Student: The target is a DUF4440 domain-containing protein from Actinomycetota: MNLNPLPLNPLPLNPTPLNPTPLNPTPLNPLQIDIHALAADFIANVETCNLEALAAMYAPDGIVNINAIGVDQPAAETFETLRAMHQRAESIRYEVLEVIPTASGYVQRHRLHVVVPQRGDTGPQHLVIPACLVVTLKDGLVARVDEYLDSSQIAPLFQR

The starting minibinder is: GPTEEDNRKLREIFEKVEDRALDKVRRDAAADGNADPDQVEARLASIQPFMLTLAAFFFPPKN

Folding the sequences together gives this model.
């Protein structure tokens, strides 16, 4: 006989975070930024390759650093790579798992889904790339994106 | 689809990014004074395979 599990412990459902970093949106920024809305807009512009809108979200000297490369790139340089991805992929989708506001911006944990069309004798392939973005905002604009991705998920498709 | 000029521009970006990444590893090691040469060499050796993997996606071989 399987008893119905209690649906909830009415005491803390989310115990105190193990790392007590300030996460709640208190008005810590004088611009009153809705972090969840900004993060959603940012990744939607990436996902749709809306480069004009994406560029407008970056600070003028905004940078991107990808862990596997380890060097700061001007954000505009990464727009060329993004355009190239969209030209070659059948679809690009960001499965957002979490967005966690921080004192200086947010952290986004996601899976990037890239469907690659048939190339020669290889049929369509579906890449799933887990990643984490650490986004730093300045004056309501994206000043820095540090991207941490699992690059081992890319290699098997292109080394054969 | 991408043009030959699009591909040339992207290759140039990848080459410059790779050069900057390798140079940064070397400069950081020189400035550190305590850098482990084996770890520095391992980091240098990891950058090229990643850049080749990206290049394979963006510049598939012609038939």
């Amino acid at each position: 006989m399987n008893l119905n599990p209690l649906p909830l412990n009415p005491l803390p459902l989310n115990p105190t975070p193990l790392n007590p970093t300030p996460l709640n949106p208190t008005p810590l920024n004088p611009l009153q930024i809705d972090i969840h809305a900004l993060a959603a807009d940012f990744i939607a512009n990436v996902e749709t390759c809306n480069l004009e809108a994406l560029a407008a979200m970056y600070a003028p000297d905004g940078i991107v650093n990808i862990n596997a490369i380890g060097v700061d790139q001007p954000a505009a340089e990464t727009f060329e790579t993004l355009r190239a991805m969209h030209q070659r992929a059948e679809s690009i989708r960001y499965e957002v798992l979490e967005v966690i506001p921080t004192a200086s911006g947010y952290v986004q944990r996601h899976r990037l889904h890239v469907v690659v069309p048939q190339r020669g004798d290889t049929g369509p392939q579906h890449l799933v790339i887990p990643a984490c973005l650490v986004v730093t905002l300045k004056d309501g604009l994206v000043a820095r994106v540090d991207e941490y991705l699992d690059s081992s998920q890319i290699a098997p498709l292109f080394q054969r | 689809g991408p043009t030959e000029e699009d591909n040339r521009k992207l290759r140039e970006i990848f080459e410059k990014v790779e050069d900057r990444a390798l140079d940064k590893v070397r400069r950081d090691a020189a400035a550190d004074g305590n850098a482990d040469p084996d770890q520095v060499e391992a980091r240098l050796a990891s950058i090229q395979p990643f850049m080749l993997t990206l290049a394979a996606f963006f510049f598939p071989p012609k038939n």

All structures and binding outcomes here are computed predictions, not measurements.

What happens with the binder changes p.Lys24Leu and p.Phe58Tyr?

Tutor: Predicted affinity is much lower. In the starting binder, Lys24 rests against target Val71, while Phe58 sits among target Thr81, Ala84, Met85 and Arg88. The new design has no reliable placement on the target, and this pair alone cannot show which change is responsible.

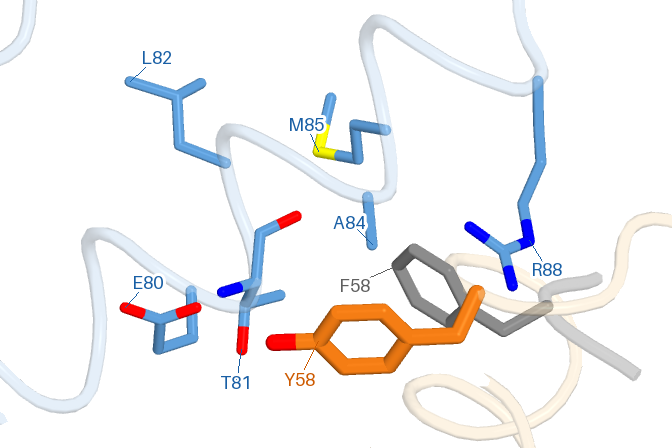
The p.Phe58Tyr change overlaid on the earlier pose near target Thr81, Ala84, Met85 and Arg88, with the old side chain gray, the new orange and target residues blue. In every panel, a dashed line is a polar contact in that particular model; only those that persist from model to model count as bonds in the text.

Student: What about p.Ala21Ile?

Tutor: It also gives much lower predicted affinity, so the start remains the working design. Ala21, in the binder's first helix, lies against target Ile69 and Val71. Isoleucine yields no dependable pose, suggesting too little room for a branched side chain.

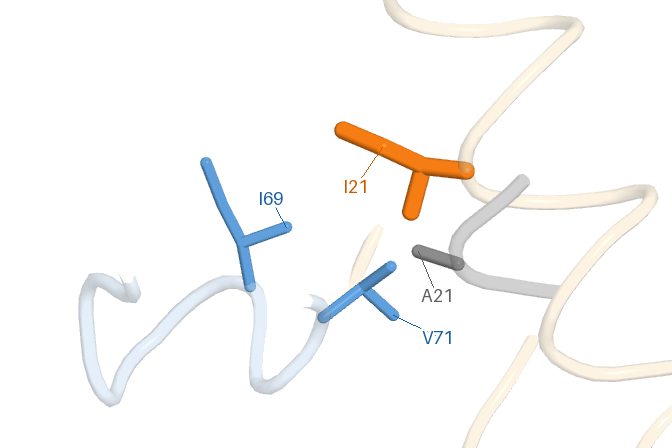
The p.Ala21Ile change beside target Ile69 and Val71.

Student: And p.Phe58Tyr by itself?

Tutor: Predicted affinity is far lower, with no convincing complex. Tyrosine adds only a hydroxyl to this second-helix ring, so the patch around target Ala84 and Met85 probably lacks the space or a hydrogen-bond partner for it.

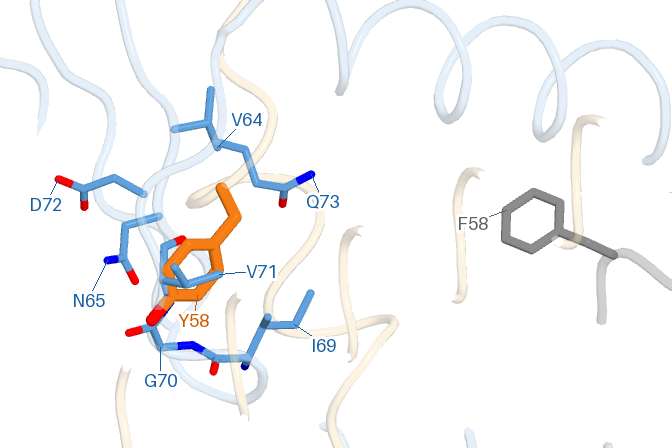
The p.Phe58Tyr change overlaid on the earlier pose, with target Ile69, Val71 and Gln73.

Student: How does p.Phe50Tyr compare with the working design?

Tutor: Its predicted affinity is much lower too. Binder Phe50, in the second helix, contacts target Ala68, Ile69 and Ser151. The tyrosine design cannot be placed reliably, perhaps because burying a hydroxyl there is costly.

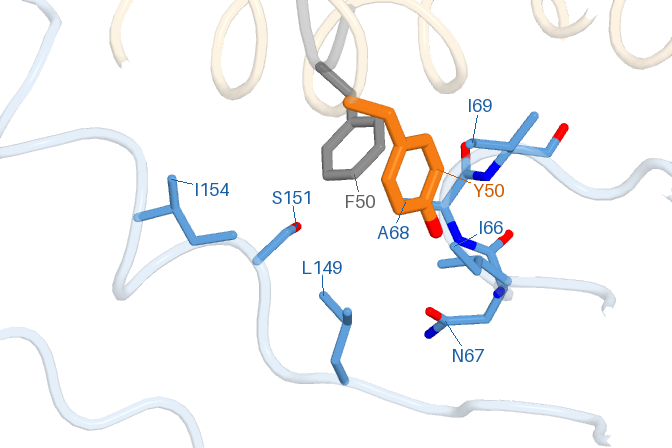
The p.Phe50Tyr change overlaid on the earlier pose near target Ala68, Ile69 and Ser151.

Student: What do p.Lys24Ile and p.Phe57Arg do together?

Tutor: They lower predicted affinity sharply and leave the pose uncertain. Binder Phe57 nestles among target Met85, Arg88, Val116 and Phe158. Arginine would bring positive charge into a largely nonpolar site bordered by target arginines, although the change beside target Val71 may also contribute.

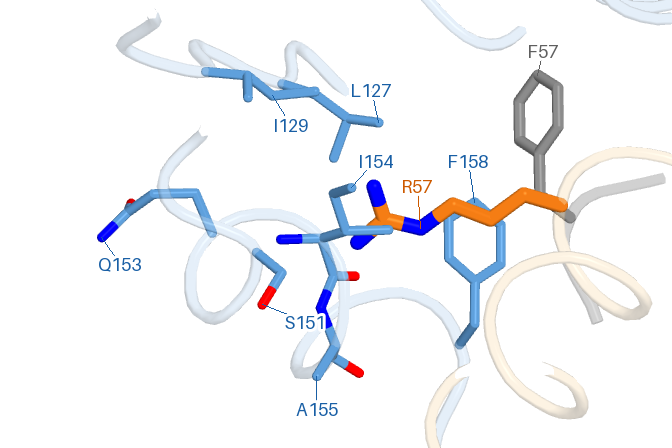
The p.Phe57Arg change overlaid on the earlier pose, with target Ile154, Ala155 and Phe158.

Student: How about p.Phe14His with p.Val17Tyr?

Tutor: Predicted affinity is lower. In the binder's first helix, Tyr17 keeps valine's contacts with target Ile69 and Gln73, reaches target Val71 and hydrogen-bonds to that glutamine. His14, however, loses phenylalanine's contact with target Thr81. Either change could be the cost; an extra hydrogen bond does not guarantee a gain.

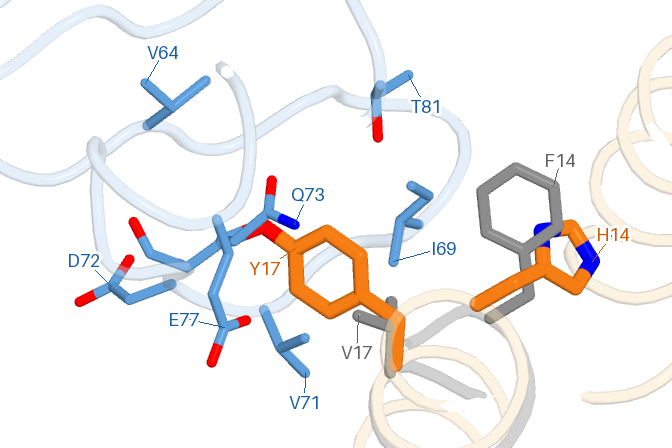
The p.Val17Tyr and p.Phe14His changes with target Ile69, Val71, Gln73 and Thr81.

Student: And p.Arg43Leu with p.Phe57Trp?

Tutor: That design has far lower predicted affinity and no trustworthy pose. Binder Arg43, in the second helix, hydrogen-bonds to the backbone of target Asn67 and Ile69, which a leucine side chain cannot do. Tryptophan may also overfill the site of binder Phe57.

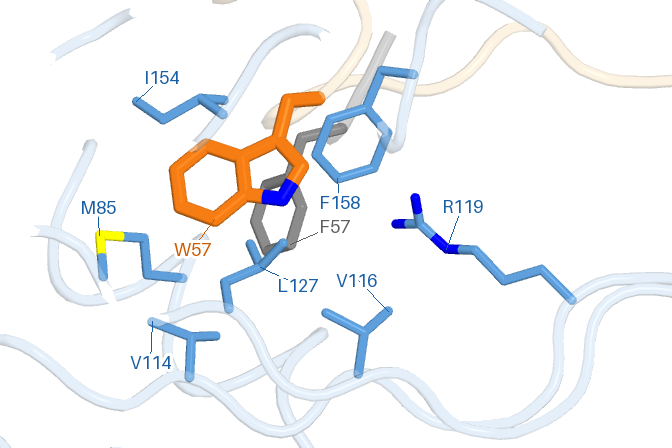
The p.Phe57Trp change overlaid on the earlier pose near target Met85, Val116 and Phe158.

Student: What comes of p.Phe14Val and p.Arg43Pro?

Tutor: Again, predicted affinity is much lower, and the placement is unresolved. Proline cannot supply arginine's hydrogen bonds and may distort the helix, while valine shortens the side chain facing target Thr81. Their effects cannot be separated.

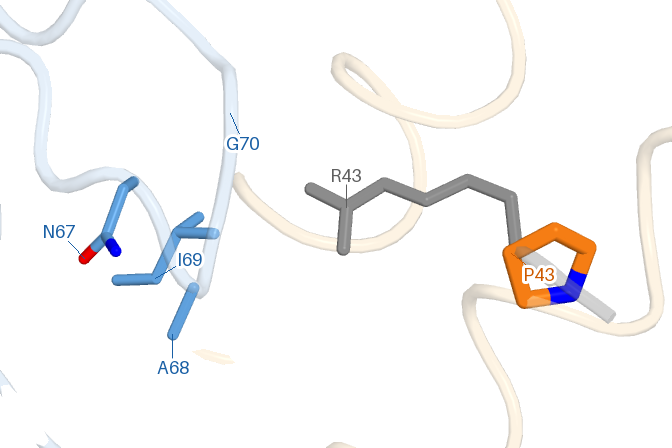
The p.Arg43Pro change overlaid on the earlier pose near target Asn67, Ala68 and Ile69.

Student: What about p.Asp6Glu and p.Ile13Leu?

Tutor: Predicted affinity is higher, and this becomes the working design. Both sit in the first helix. Binder Glu6 only grazes target Gln87, as aspartate does. Leu13 keeps isoleucine's contact with target Glu77 but not Glu80, and binder Thr53 loses target Ala155. These contacts don't explain the gain.

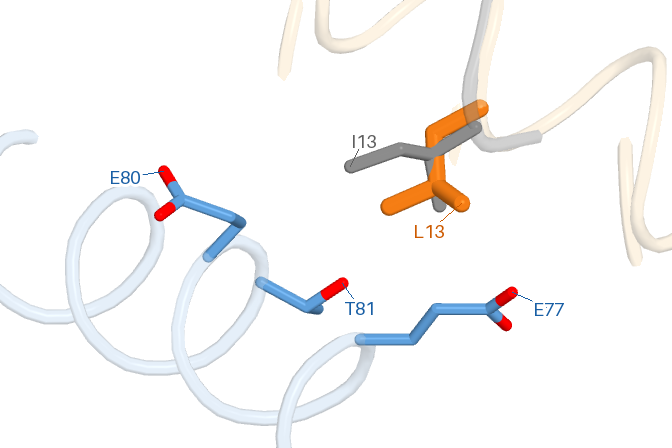
The p.Ile13Leu change with target Glu77, Glu80 and Thr81.

Student: On that background, what does p.Phe14Tyr do?

Tutor: It lowers predicted affinity. Tyrosine still leans on target Thr81 and adds a hydrogen bond to it. That bond may not repay the cost of stripping water from the hydroxyl.

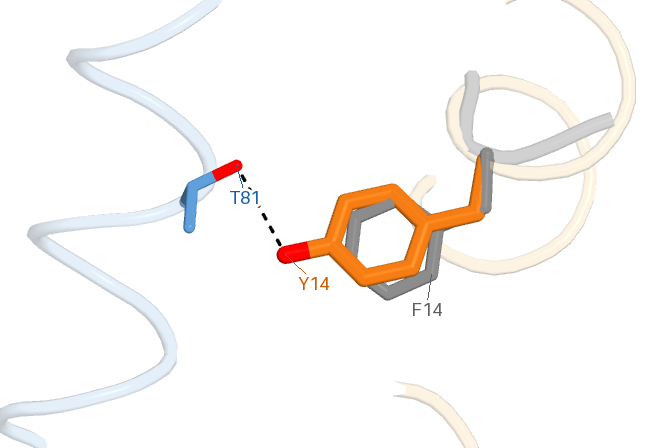
The p.Phe14Tyr change beside target Thr81.

Student: And p.Leu10Met with p.Leu52Ala?

Tutor: Predicted affinity is about the same, so neither is kept. In the first helix, binder Leu10 touches target Ala84, and the longer methionine also reaches target Glu80 and Thr81. In the second, Ala52 gives up leucine's contact with target Phe158. The effects may cancel, or both may be small.

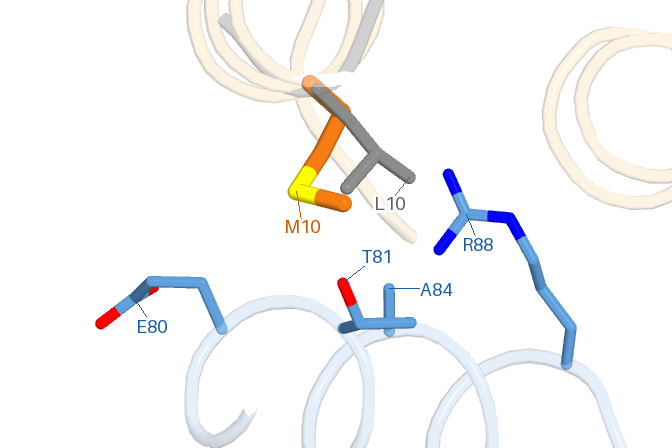
The p.Leu10Met change with target Glu80, Thr81 and Ala84.

Student: What if p.Phe14Leu accompanies p.Leu52Ala?

Tutor: Then predicted affinity is higher, and both join the working design. Binder Leu14 only brushes target Thr81, Ala52 again lacks a lasting contact, and Leu13 now reaches target Glu80. A smaller nonpolar residue at position 14 may let the helix settle better, but neither change is tested alone.

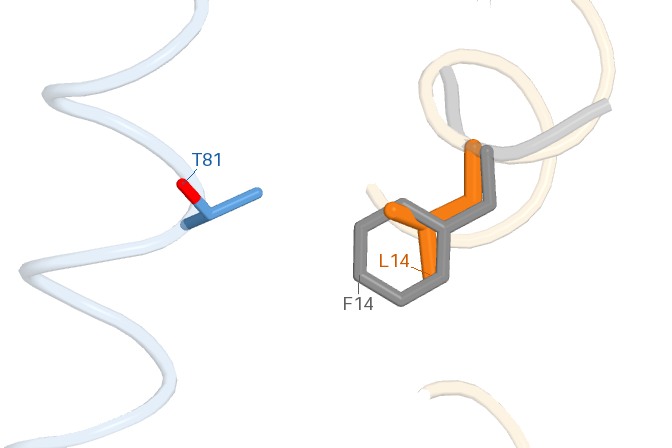
The p.Phe14Leu change beside target Thr81.

Student: How does p.Ile47Trp fare?

Tutor: Predicted affinity is far lower. Binder Ile47, in the second helix, just skims target Ala68 and Ile69. Tryptophan presses on the latter, but binder Met51 loses its contact there, and Arg43 loses its hydrogen bond to target Asn67. The bulky ring seems to displace useful neighbours.

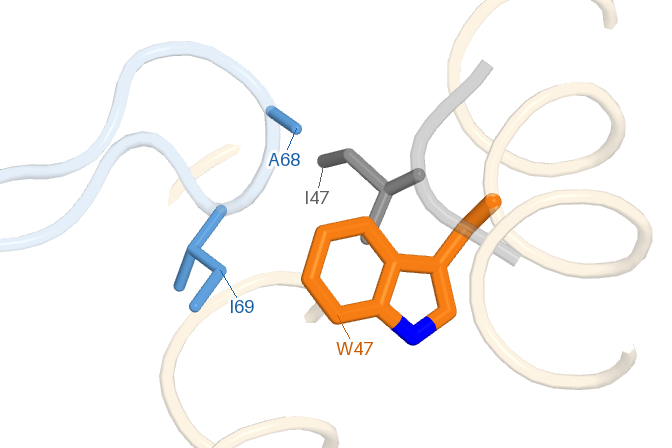
The p.Ile47Trp change with target Ala68 and Ile69.

Student: What about p.Asp19Lys and p.Gln48Pro?

Tutor: They leave predicted affinity essentially unchanged and are not kept. Neither position, one in each helix, holds a steady target contact before or after, which may be why even a charge reversal and a proline are tolerated.

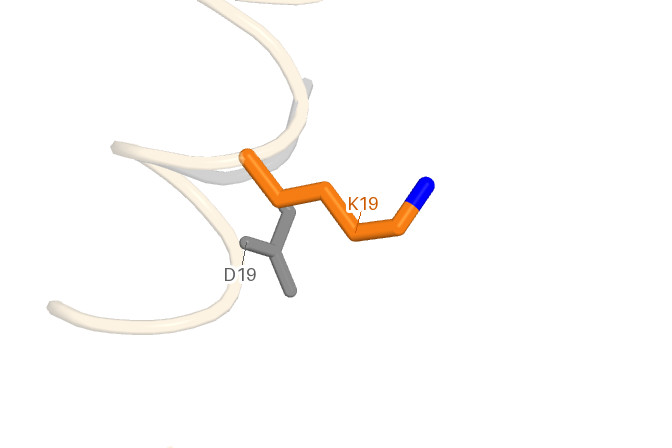
The p.Asp19Lys change, with no target residue near enough to draw.

Student: And p.Lys16Arg with p.Val17Thr?

Tutor: Predicted affinity holds roughly level, and the working design stays. Binder Arg16 loses lysine's faint contact with target Glu77. Thr17, similar in shape to valine, keeps target Ile69 but not Gln73, and binder Leu13 parts from target Glu80. Those lost contacts appear to matter little.

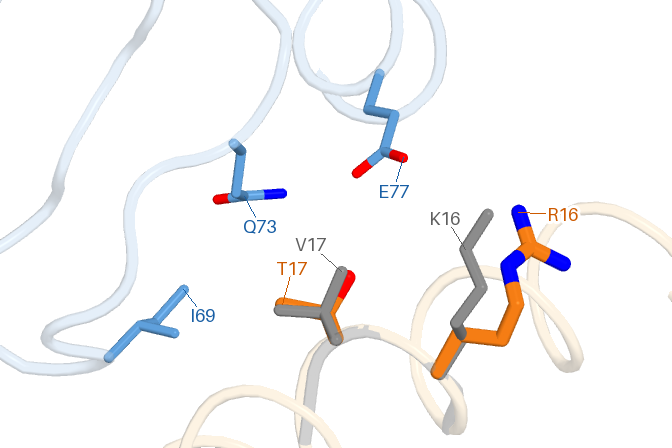
The p.Val17Thr and p.Lys16Arg changes with target Ile69, Gln73 and Glu77.

Student: What does p.Pro49Ala do?

Tutor: It gives higher predicted affinity and is carried forward. Neither residue makes a lasting target contact, so direct packing doesn't explain it. Alanine restores a backbone hydrogen-bond donor and may steady the second helix right beside binder Phe50.

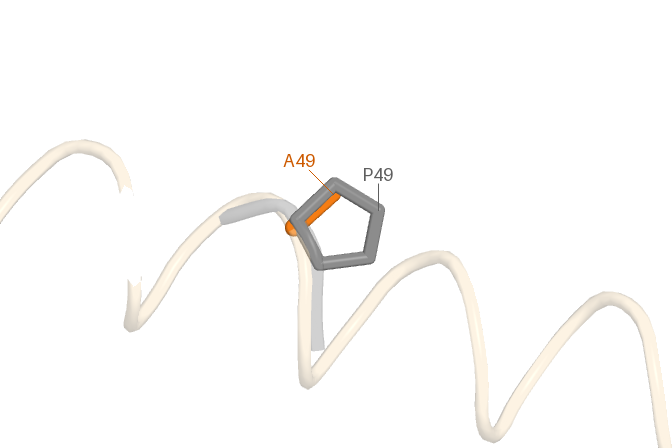
The p.Pro49Ala change, with no target residue near enough to draw.

Student: Which design is best overall?

Tutor: The one carrying p.Asp6Glu, p.Ile13Leu, p.Phe14Leu, p.Pro49Ala and p.Leu52Ala. Its predicted affinity is much higher than the start's, and its interface is modelled with confidence.

Its sequence is: GPTEEENRKLRELLEKVEDRALDKVRRDAAADGNADPDQVEARLASIQAFMATLAAFFFPPKN

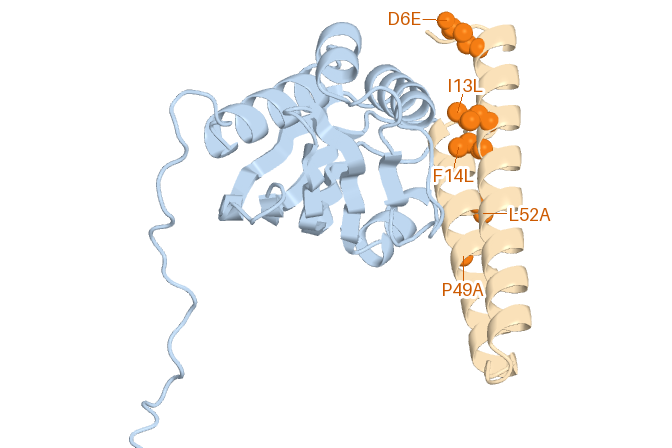
The whole final complex, with the target pale blue, the binder pale orange and side chains differing from the start as orange spheres.

Student: So what does this target want from a binder?

Tutor: The predictions favor phenylalanine at binder positions 50, 57 and 58, covering the target's nonpolar patches around Ile69, Met85 and Phe158. They favor a small Ala21 against target Ile69 and Val71, with valine or threonine nearby at position 17. Around this core, binder Asn7 hydrogen-bonds to target Arg88, Arg20 forms a salt bridge with target Glu77, and Arg43 bonds to the backbone of target Asn67, though none is tested alone.

They also favor alanine over proline at binder position 49 and, as parts of paired changes, leucines at 13 and 14. They disfavor tyrosine at 14, 50 or 58 and added bulk at 21 or 47. Replacing Phe57 looks risky too, though that evidence comes only from pairs.